# Fitting a minibinder to a Slackia universal stress family protein

The surface this binder covers combines a helix bearing methionine and aromatic side chains, the end of a strand, and several nearby loops. It belongs to a universal stress family protein from Slackia, and the sequence shown may be one domain of that protein. Every structure and outcome here is computed by prediction, with no binding measured.

Target: MMPWQMPRIRKKEVIMEYKSILVPFDGSDSSRNALATAHGWAASTPDAKVTVLYVAAVPDFDSTPFILAEEMSGMGRASEARFDAMRASYLAFQRAKLESMVSKQFGSADGFDLVVEQGKPSKVIAGYARAHDVDVIVMGSRGLDAVRGTLGSVSYAVLRNVECPVLIER

Starting 76-residue minibinder: MSNKKFSDWELQQLSGQFTFFISKAKKLNKEGEKEELAEYVAAINKLYAKMKKYDLVYIQDPETGDFKIIPKKDLN

Backbone model:
């Protein structure tokens, strides 16, 4: 009787309490595994939702030399509007890519809330979790910047800066 | 003079931007939209200058057609 290993009790407690699940996603294998884990939890939890959060660095179209030259020539306002449109087009491109990646993994993006936010990854993730009363963050141990056998810098920073539980998926 | 090292997230962002700029420039060139094309060509050239400055190169994923920007040292 004593050789029987105890089941992990915290999984029962996590499933019972978690209805808002945040998955930071960068397309890495570990983030795909994290999304699969969260999807499985949501399937067993009534009214649970999975939010897939992609953090984008919006391209720096601030071409200060170009802006100064255009202002001197009187063309700066037209170029500024084009840069705003280029930024918006880039964010739309990233959202379409996120939807495509989720759809390829699960057959559709239905059942997921897809969110693209701009900024620095750890700050955006922590801010989103706080602002939306996220119950749990499920994220990969290694993003695109991780060395084998180490915790990625974004995952480490999120662990330090959020108050909700964080599950690190390997 | 800084030995700037790009995080994998930063390299991913540059790669996505390069892929987007090239894709957009190809479409605009086909459509004959010369003014808007010039803005994307300028953005591509700015990325090329950054790659030269920091010894970065790009490769193309044969399955997706996407570009990936990496440190030149990671080729060999």

Each mutant is built on the best design so far and compared with it. Swaps are always in the binder, which faces the target mainly with its helices 1 and 2.

## Outer positions on the two helices

The swap Y40→E in helix 2 is expected to reduce affinity sharply. The tyrosine rests against target M86, whereas the mutant cannot be placed on the target with any confidence. A charged carboxylate is probably a poor substitute for an aromatic ring beside methionine.

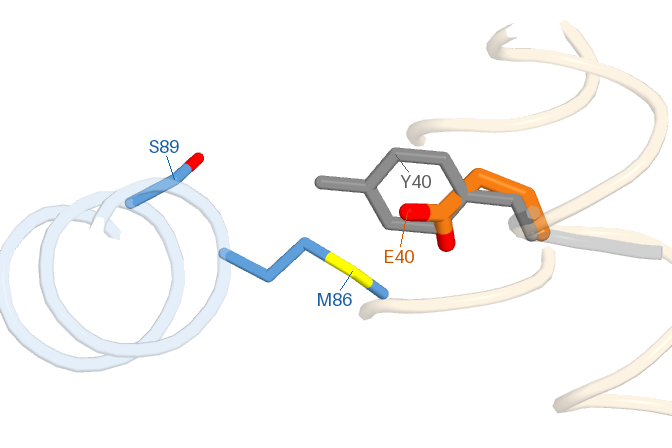
Y40→E near target M86 and S89, with the old side chain in gray, the new one in orange and target residues in blue. The close-ups each come from a single predicted structure, whose polar contacts are dashed; the text goes by what most predictions agree on, which may be fewer bonds.

With D8→E in helix 1, the design performs about the same in silico. The aspartate has no lasting contact, while the longer glutamate reaches target L144. That loop contact brings no evident gain, and the starting design stays in place.

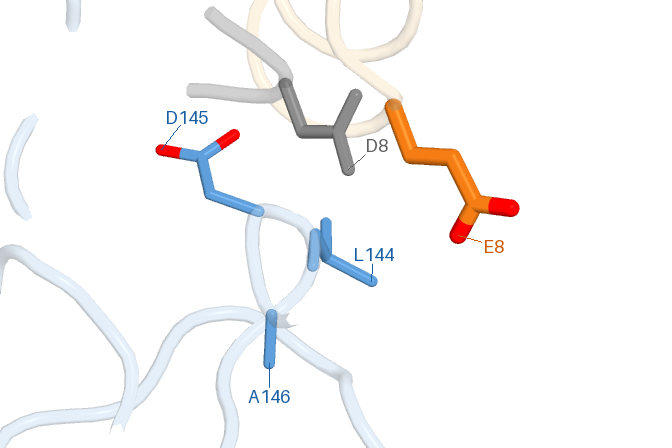
D8→E beside target L144, D145 and A146.

## The polar middle of helix 1

Q13→E underperforms badly in silico. The glutamine lies against target A56 and A57 and hydrogen-bonds to Y54 and the A57 backbone; with glutamate, no reliable binding mode emerges. The two side chains have nearly the same shape, which suggests that the site needs the amide's hydrogen-bond donor or cannot accommodate a charge.

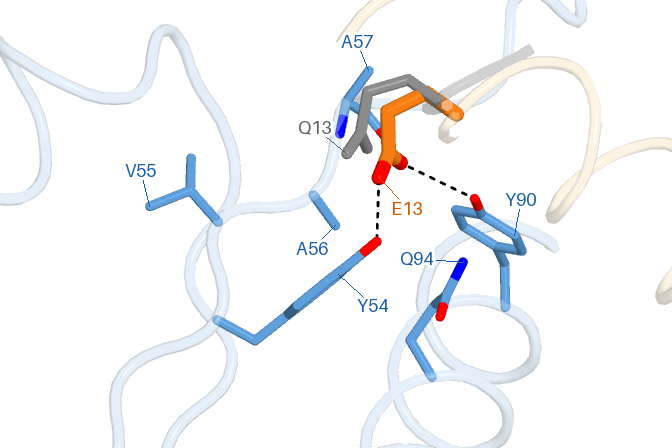
Q13→E with target Y54, V55, A56, A57, Y90 and Q94.

G16→D is expected to enhance affinity. Glycine only grazes target Y90, F93 and Q94, but aspartate hydrogen-bonds to Q94 and forms a salt bridge with K97, nestling against both. These polar partners seem to outweigh the loss of a hydrogen bond between binder Q12 and the backbone of target D26. This mutant becomes the best design so far.

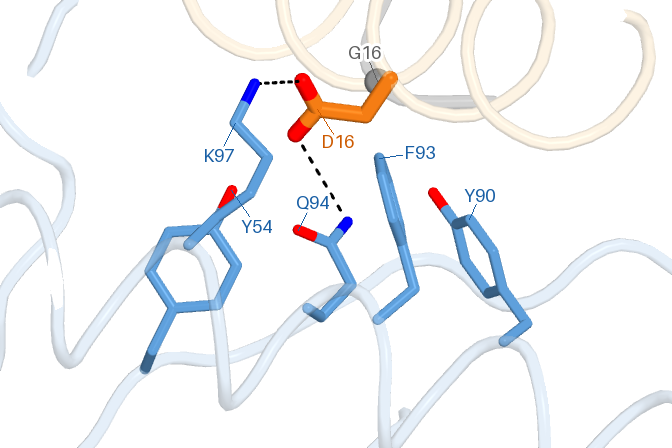
G16→D among target Y54, Y90, F93, Q94 and K97.

The Q13→V mutant underperforms in silico. Valine still touches target A57, but its hydrocarbon side chain cannot reproduce the hydrogen bonds to Y54 and the A57 backbone. Nonpolar contact alone appears insufficient here, so Q13 stays.

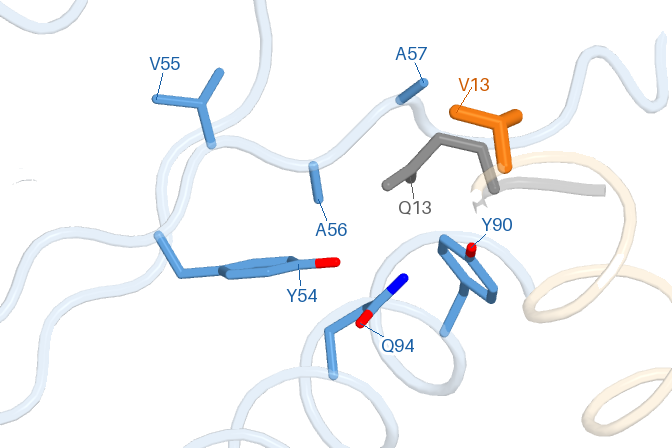
Q13→V with target Y54 through A57, Y90 and Q94.

## Binder F21 and the face of helix 2

F21→W, in helix 1, is expected to reduce affinity. Phenylalanine contacts both P59 and F61 in a target loop, while tryptophan keeps only F61. Elsewhere, binder K46 gains a salt bridge to target D60 and binder W9 touches target V55, yet these do not compensate. The larger ring may fit less neatly against the proline.

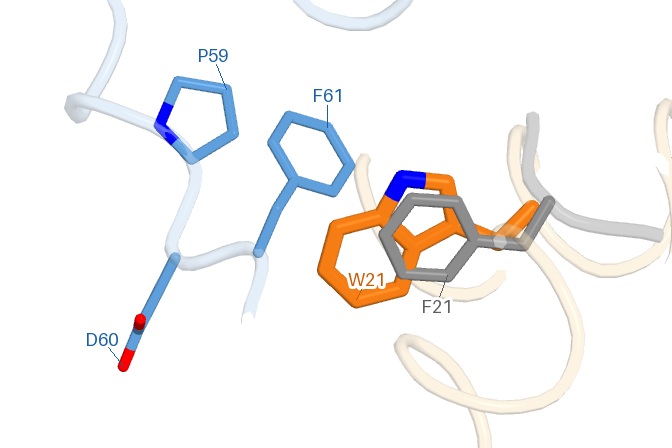
F21→W against target P59, D60 and F61.

Pairing F21→W with A42→K in helix 2 also underperforms the best design so far in silico. Tryptophan again holds target F61 and loses P59, and neither alanine nor lysine at position 42 engages the target consistently. The lysine offers no rescue, and both swaps are dropped.

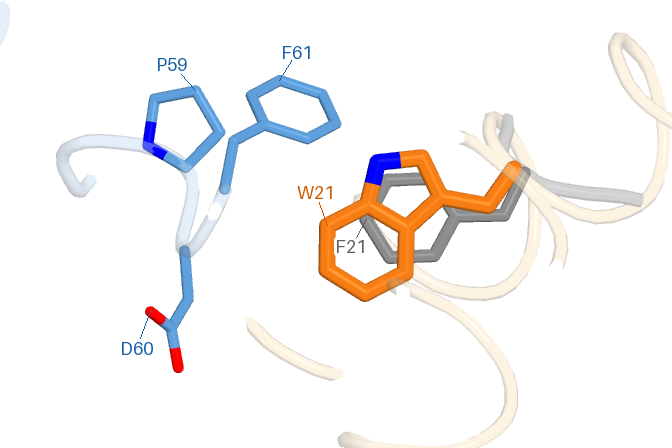
F21→W in the double mutant, with target P59, D60 and F61.

Together, Q17→E in helix 1 and E39→F in helix 2 are expected to reduce affinity. E17 stays against target P59 and Y90 but loses glutamine's hydrogen bond to the A57 backbone. E39 touches target F83 and M86, whereas F39 spreads across F66, E70, M75, R82 and M86. The lost hydrogen bond may matter more than the wider packing, although this mutant cannot separate the two effects.

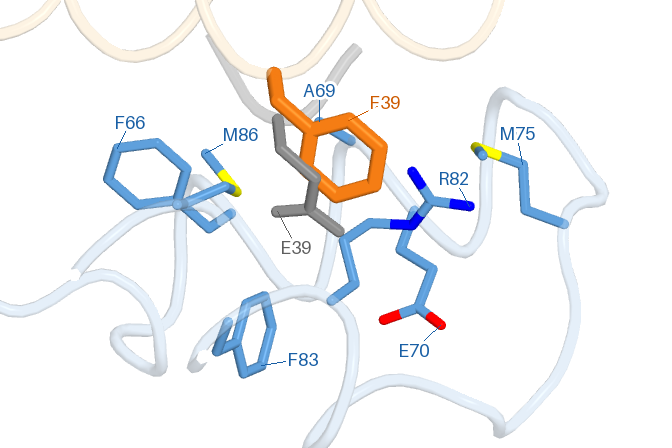
E39→F with target F66, A69, E70, M75, R82, F83 and M86.

A mutant carrying Y40→L and A42→S underperforms in silico. Leucine gives up tyrosine's contact with target M86, and serine merely brushes target P65. Binder E39 also leaves M86, while binder F20 and K24 move against it. As with glutamate at position 40, removing the ring may be costly, but the serine could share the blame.

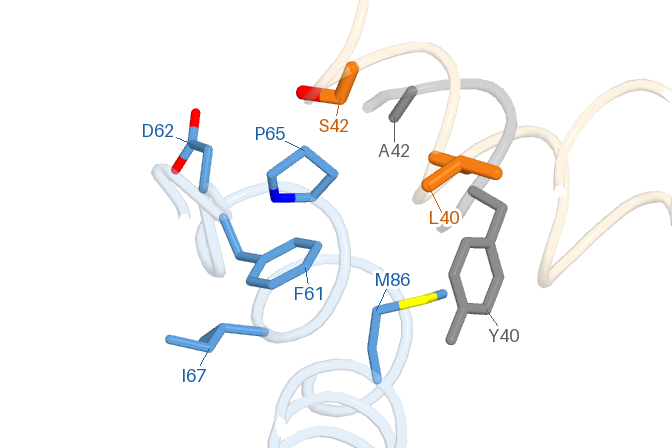
Y40→L and A42→S with target F61, D62, P65, I67 and M86.

## Along helix 1, from W9 to F20

Q13→W is expected to reduce affinity greatly. Tryptophan touches target A57 and P121 and hydrogen-bonds to the V55 backbone, but glutamine's bonds to Y54 and A57 disappear and the binder shifts on the target. Taken with the glutamate and valine mutants, this suggests a site suited to a neutral amide of modest size.

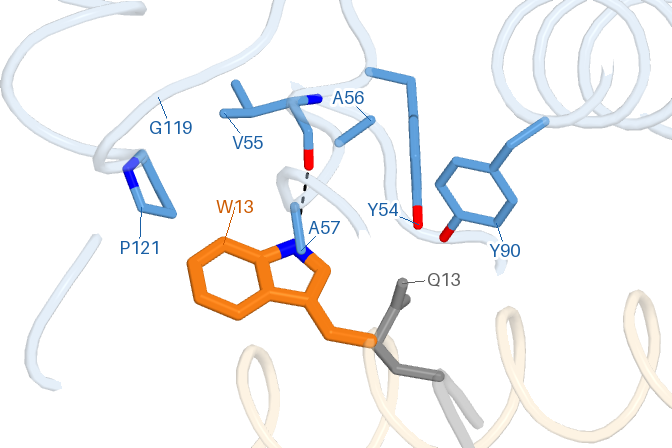
Q13→W with target Y54 through A57, Y90, G119 and P121.

In silico, F20→V underperforms by a wide margin. Valine touches the same target residues as phenylalanine, S89, Y90 and F93, so the list of partners does not explain the drop. A small branched side chain probably covers this aromatic patch less fully and is less comfortable in a helix. New hydrogen bonds from binder Q13 to target Y90 and binder Y40 to target S89 do not offset the change, and binder E39 loses target M86.

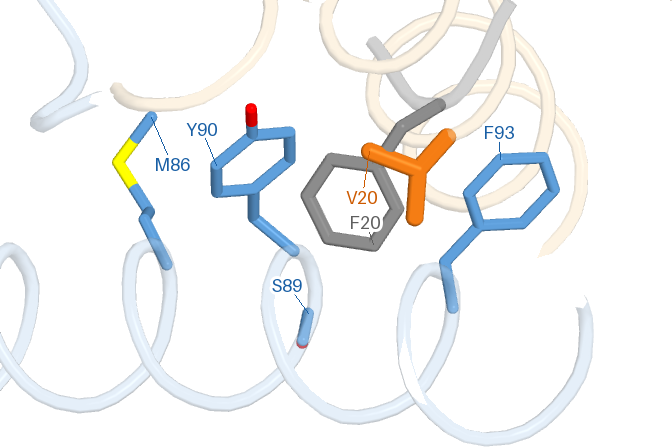
F20→V against target M86, S89, Y90 and F93.

The swap W9→L is expected to reduce affinity. Tryptophan spans target A57, P121 and L144. Leucine settles against L144 and D145, with a main-chain hydrogen bond to L144, but releases A57 and P121. Binder Q13 also loses its bond to the A57 backbone.

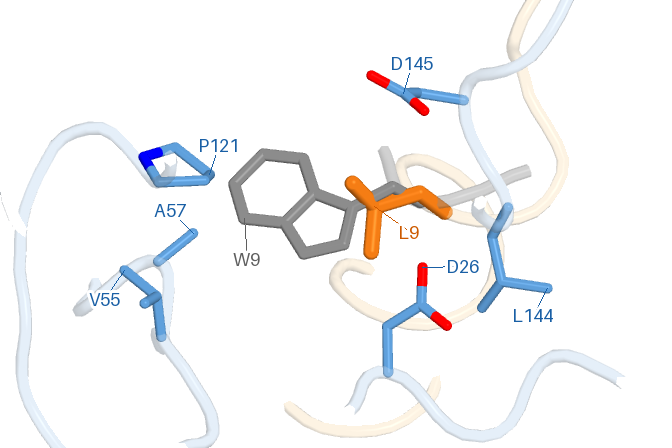
W9→L with target D26, V55, A57, P121, L144 and D145.

W9→M likewise underperforms in silico. Methionine only skims target D26 and P121, and the bond from binder Q13 to the A57 backbone again disappears. Both replacements suggest that the broad indole ring bridges the target loops and helps hold Q13 in position, so W9 is retained.

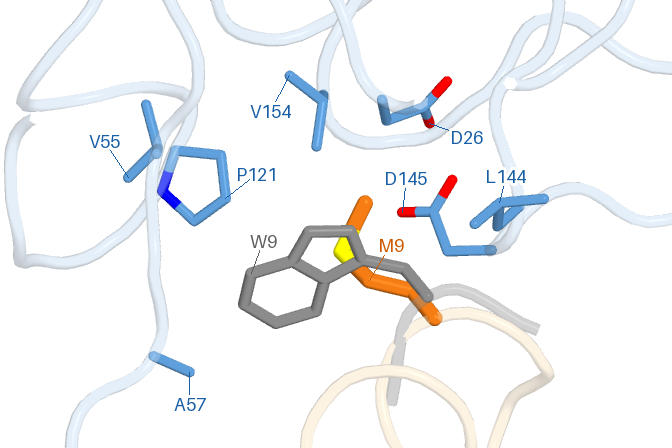
W9→M with target D26, V55, A57, P121, L144, D145 and V154.

## Around target M86 and P59

With E36→L in helix 2, the mutant outperforms the best design so far in silico. Glutamate makes only glancing contact with target M86, while leucine lies against both M86 and R82. A nonpolar side chain plausibly suits the methionine and the hydrocarbon stem of the arginine. L36 is carried forward alongside D16.

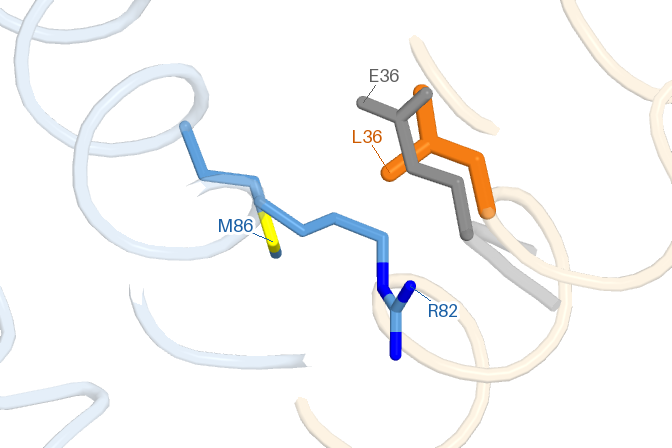
E36→L beside target R82 and M86.

A large fall in affinity is expected from Q17→N. Asparagine keeps target P59 and hydrogen-bonds to Y90, but loses the bond to the A57 backbone, while binder E39 picks up target F66. The amide is unchanged, so the likely problem is reach: asparagine is shorter by one methylene group.

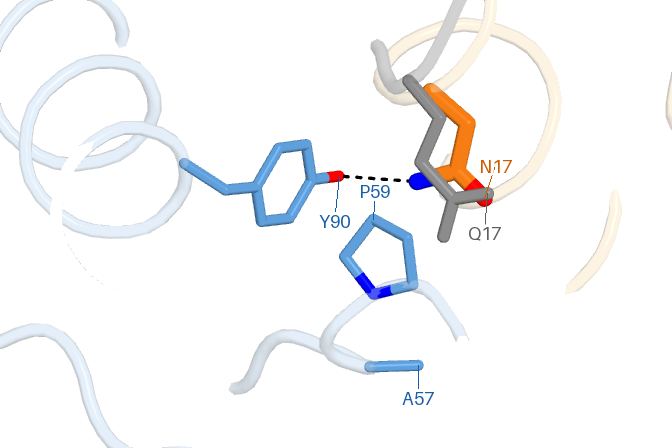
Q17→N with target A57, P59 and Y90.

Combining Q17→H with E39→F outperforms the best design so far in silico, and both swaps are kept. Histidine preserves the hydrogen bond to the target A57 backbone and the contacts with P59 and Y90. F39 retains target M86 but gives up F83 and glutamate's salt bridge with R82, while binder W9 gains target K120. Histidine's ring can donate a hydrogen bond, which may explain why this pair fares better than the one containing E17. However, that earlier mutant also lacked L36, and neither of the present swaps is tested alone, so the credit belongs to the pair.

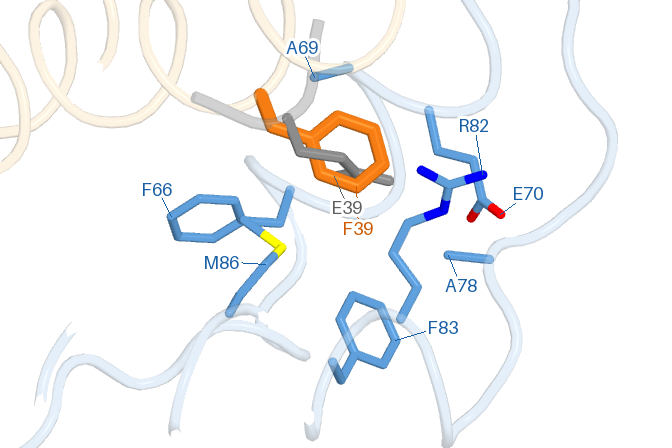
E39→F with target F66, A69, E70, A78, R82, F83 and M86.

## What this target wants from a binder

The best design overall carries G16→D, Q17→H, E36→L and E39→F. It far outperforms the starting design in silico, and its interface is predicted with confidence.

Final sequence: MSNKKFSDWELQQLSDHFTFFISKAKKLNKEGEKELLAFYVAAINKLYAKMKKYDLVYIQDPETGDFKIIPKKDLN

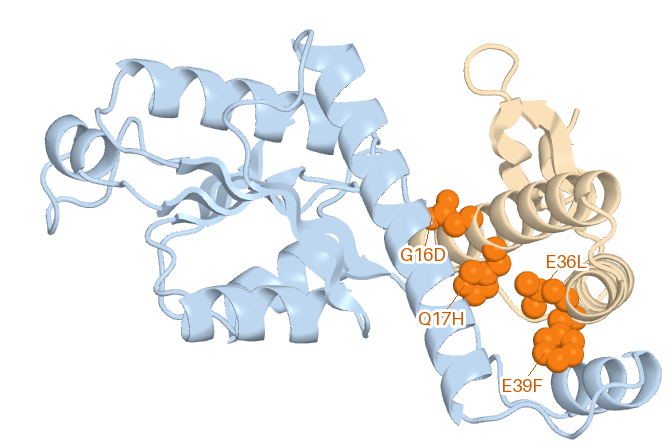
The whole final complex, with the target in pale blue, the binder in pale orange and the side chains that differ from the start as orange spheres.

The predictions favor an interface carried by helix 1, with aromatic side chains flanking a polar center. Binder W9 bridges target A57, P121 and L144, F20 covers S89, Y90 and F93, and F21 meets P59. Between them, binder position 13 favors glutamine and position 17 glutamine or histidine, each able to hydrogen-bond to the target A57 backbone. Position 16 favors aspartate, which in the final model pairs with target K97 and hydrogen-bonds to Y54 and Q94.

On helix 2, the predictions lean toward hydrophobic side chains near target M86: leucine at 36, the original tyrosine at 40, and phenylalanine at 39 when paired with H17. Of these, only F39 appears among the final model's contacts, so this side of the interface is less well defined.

The predictions disfavor smaller side chains at binder positions 9 and 20, tryptophan at 13 or 21, glutamate at 13 or 40, and any swap at 13 or 17 that gives up the hydrogen bond to the target A57 backbone.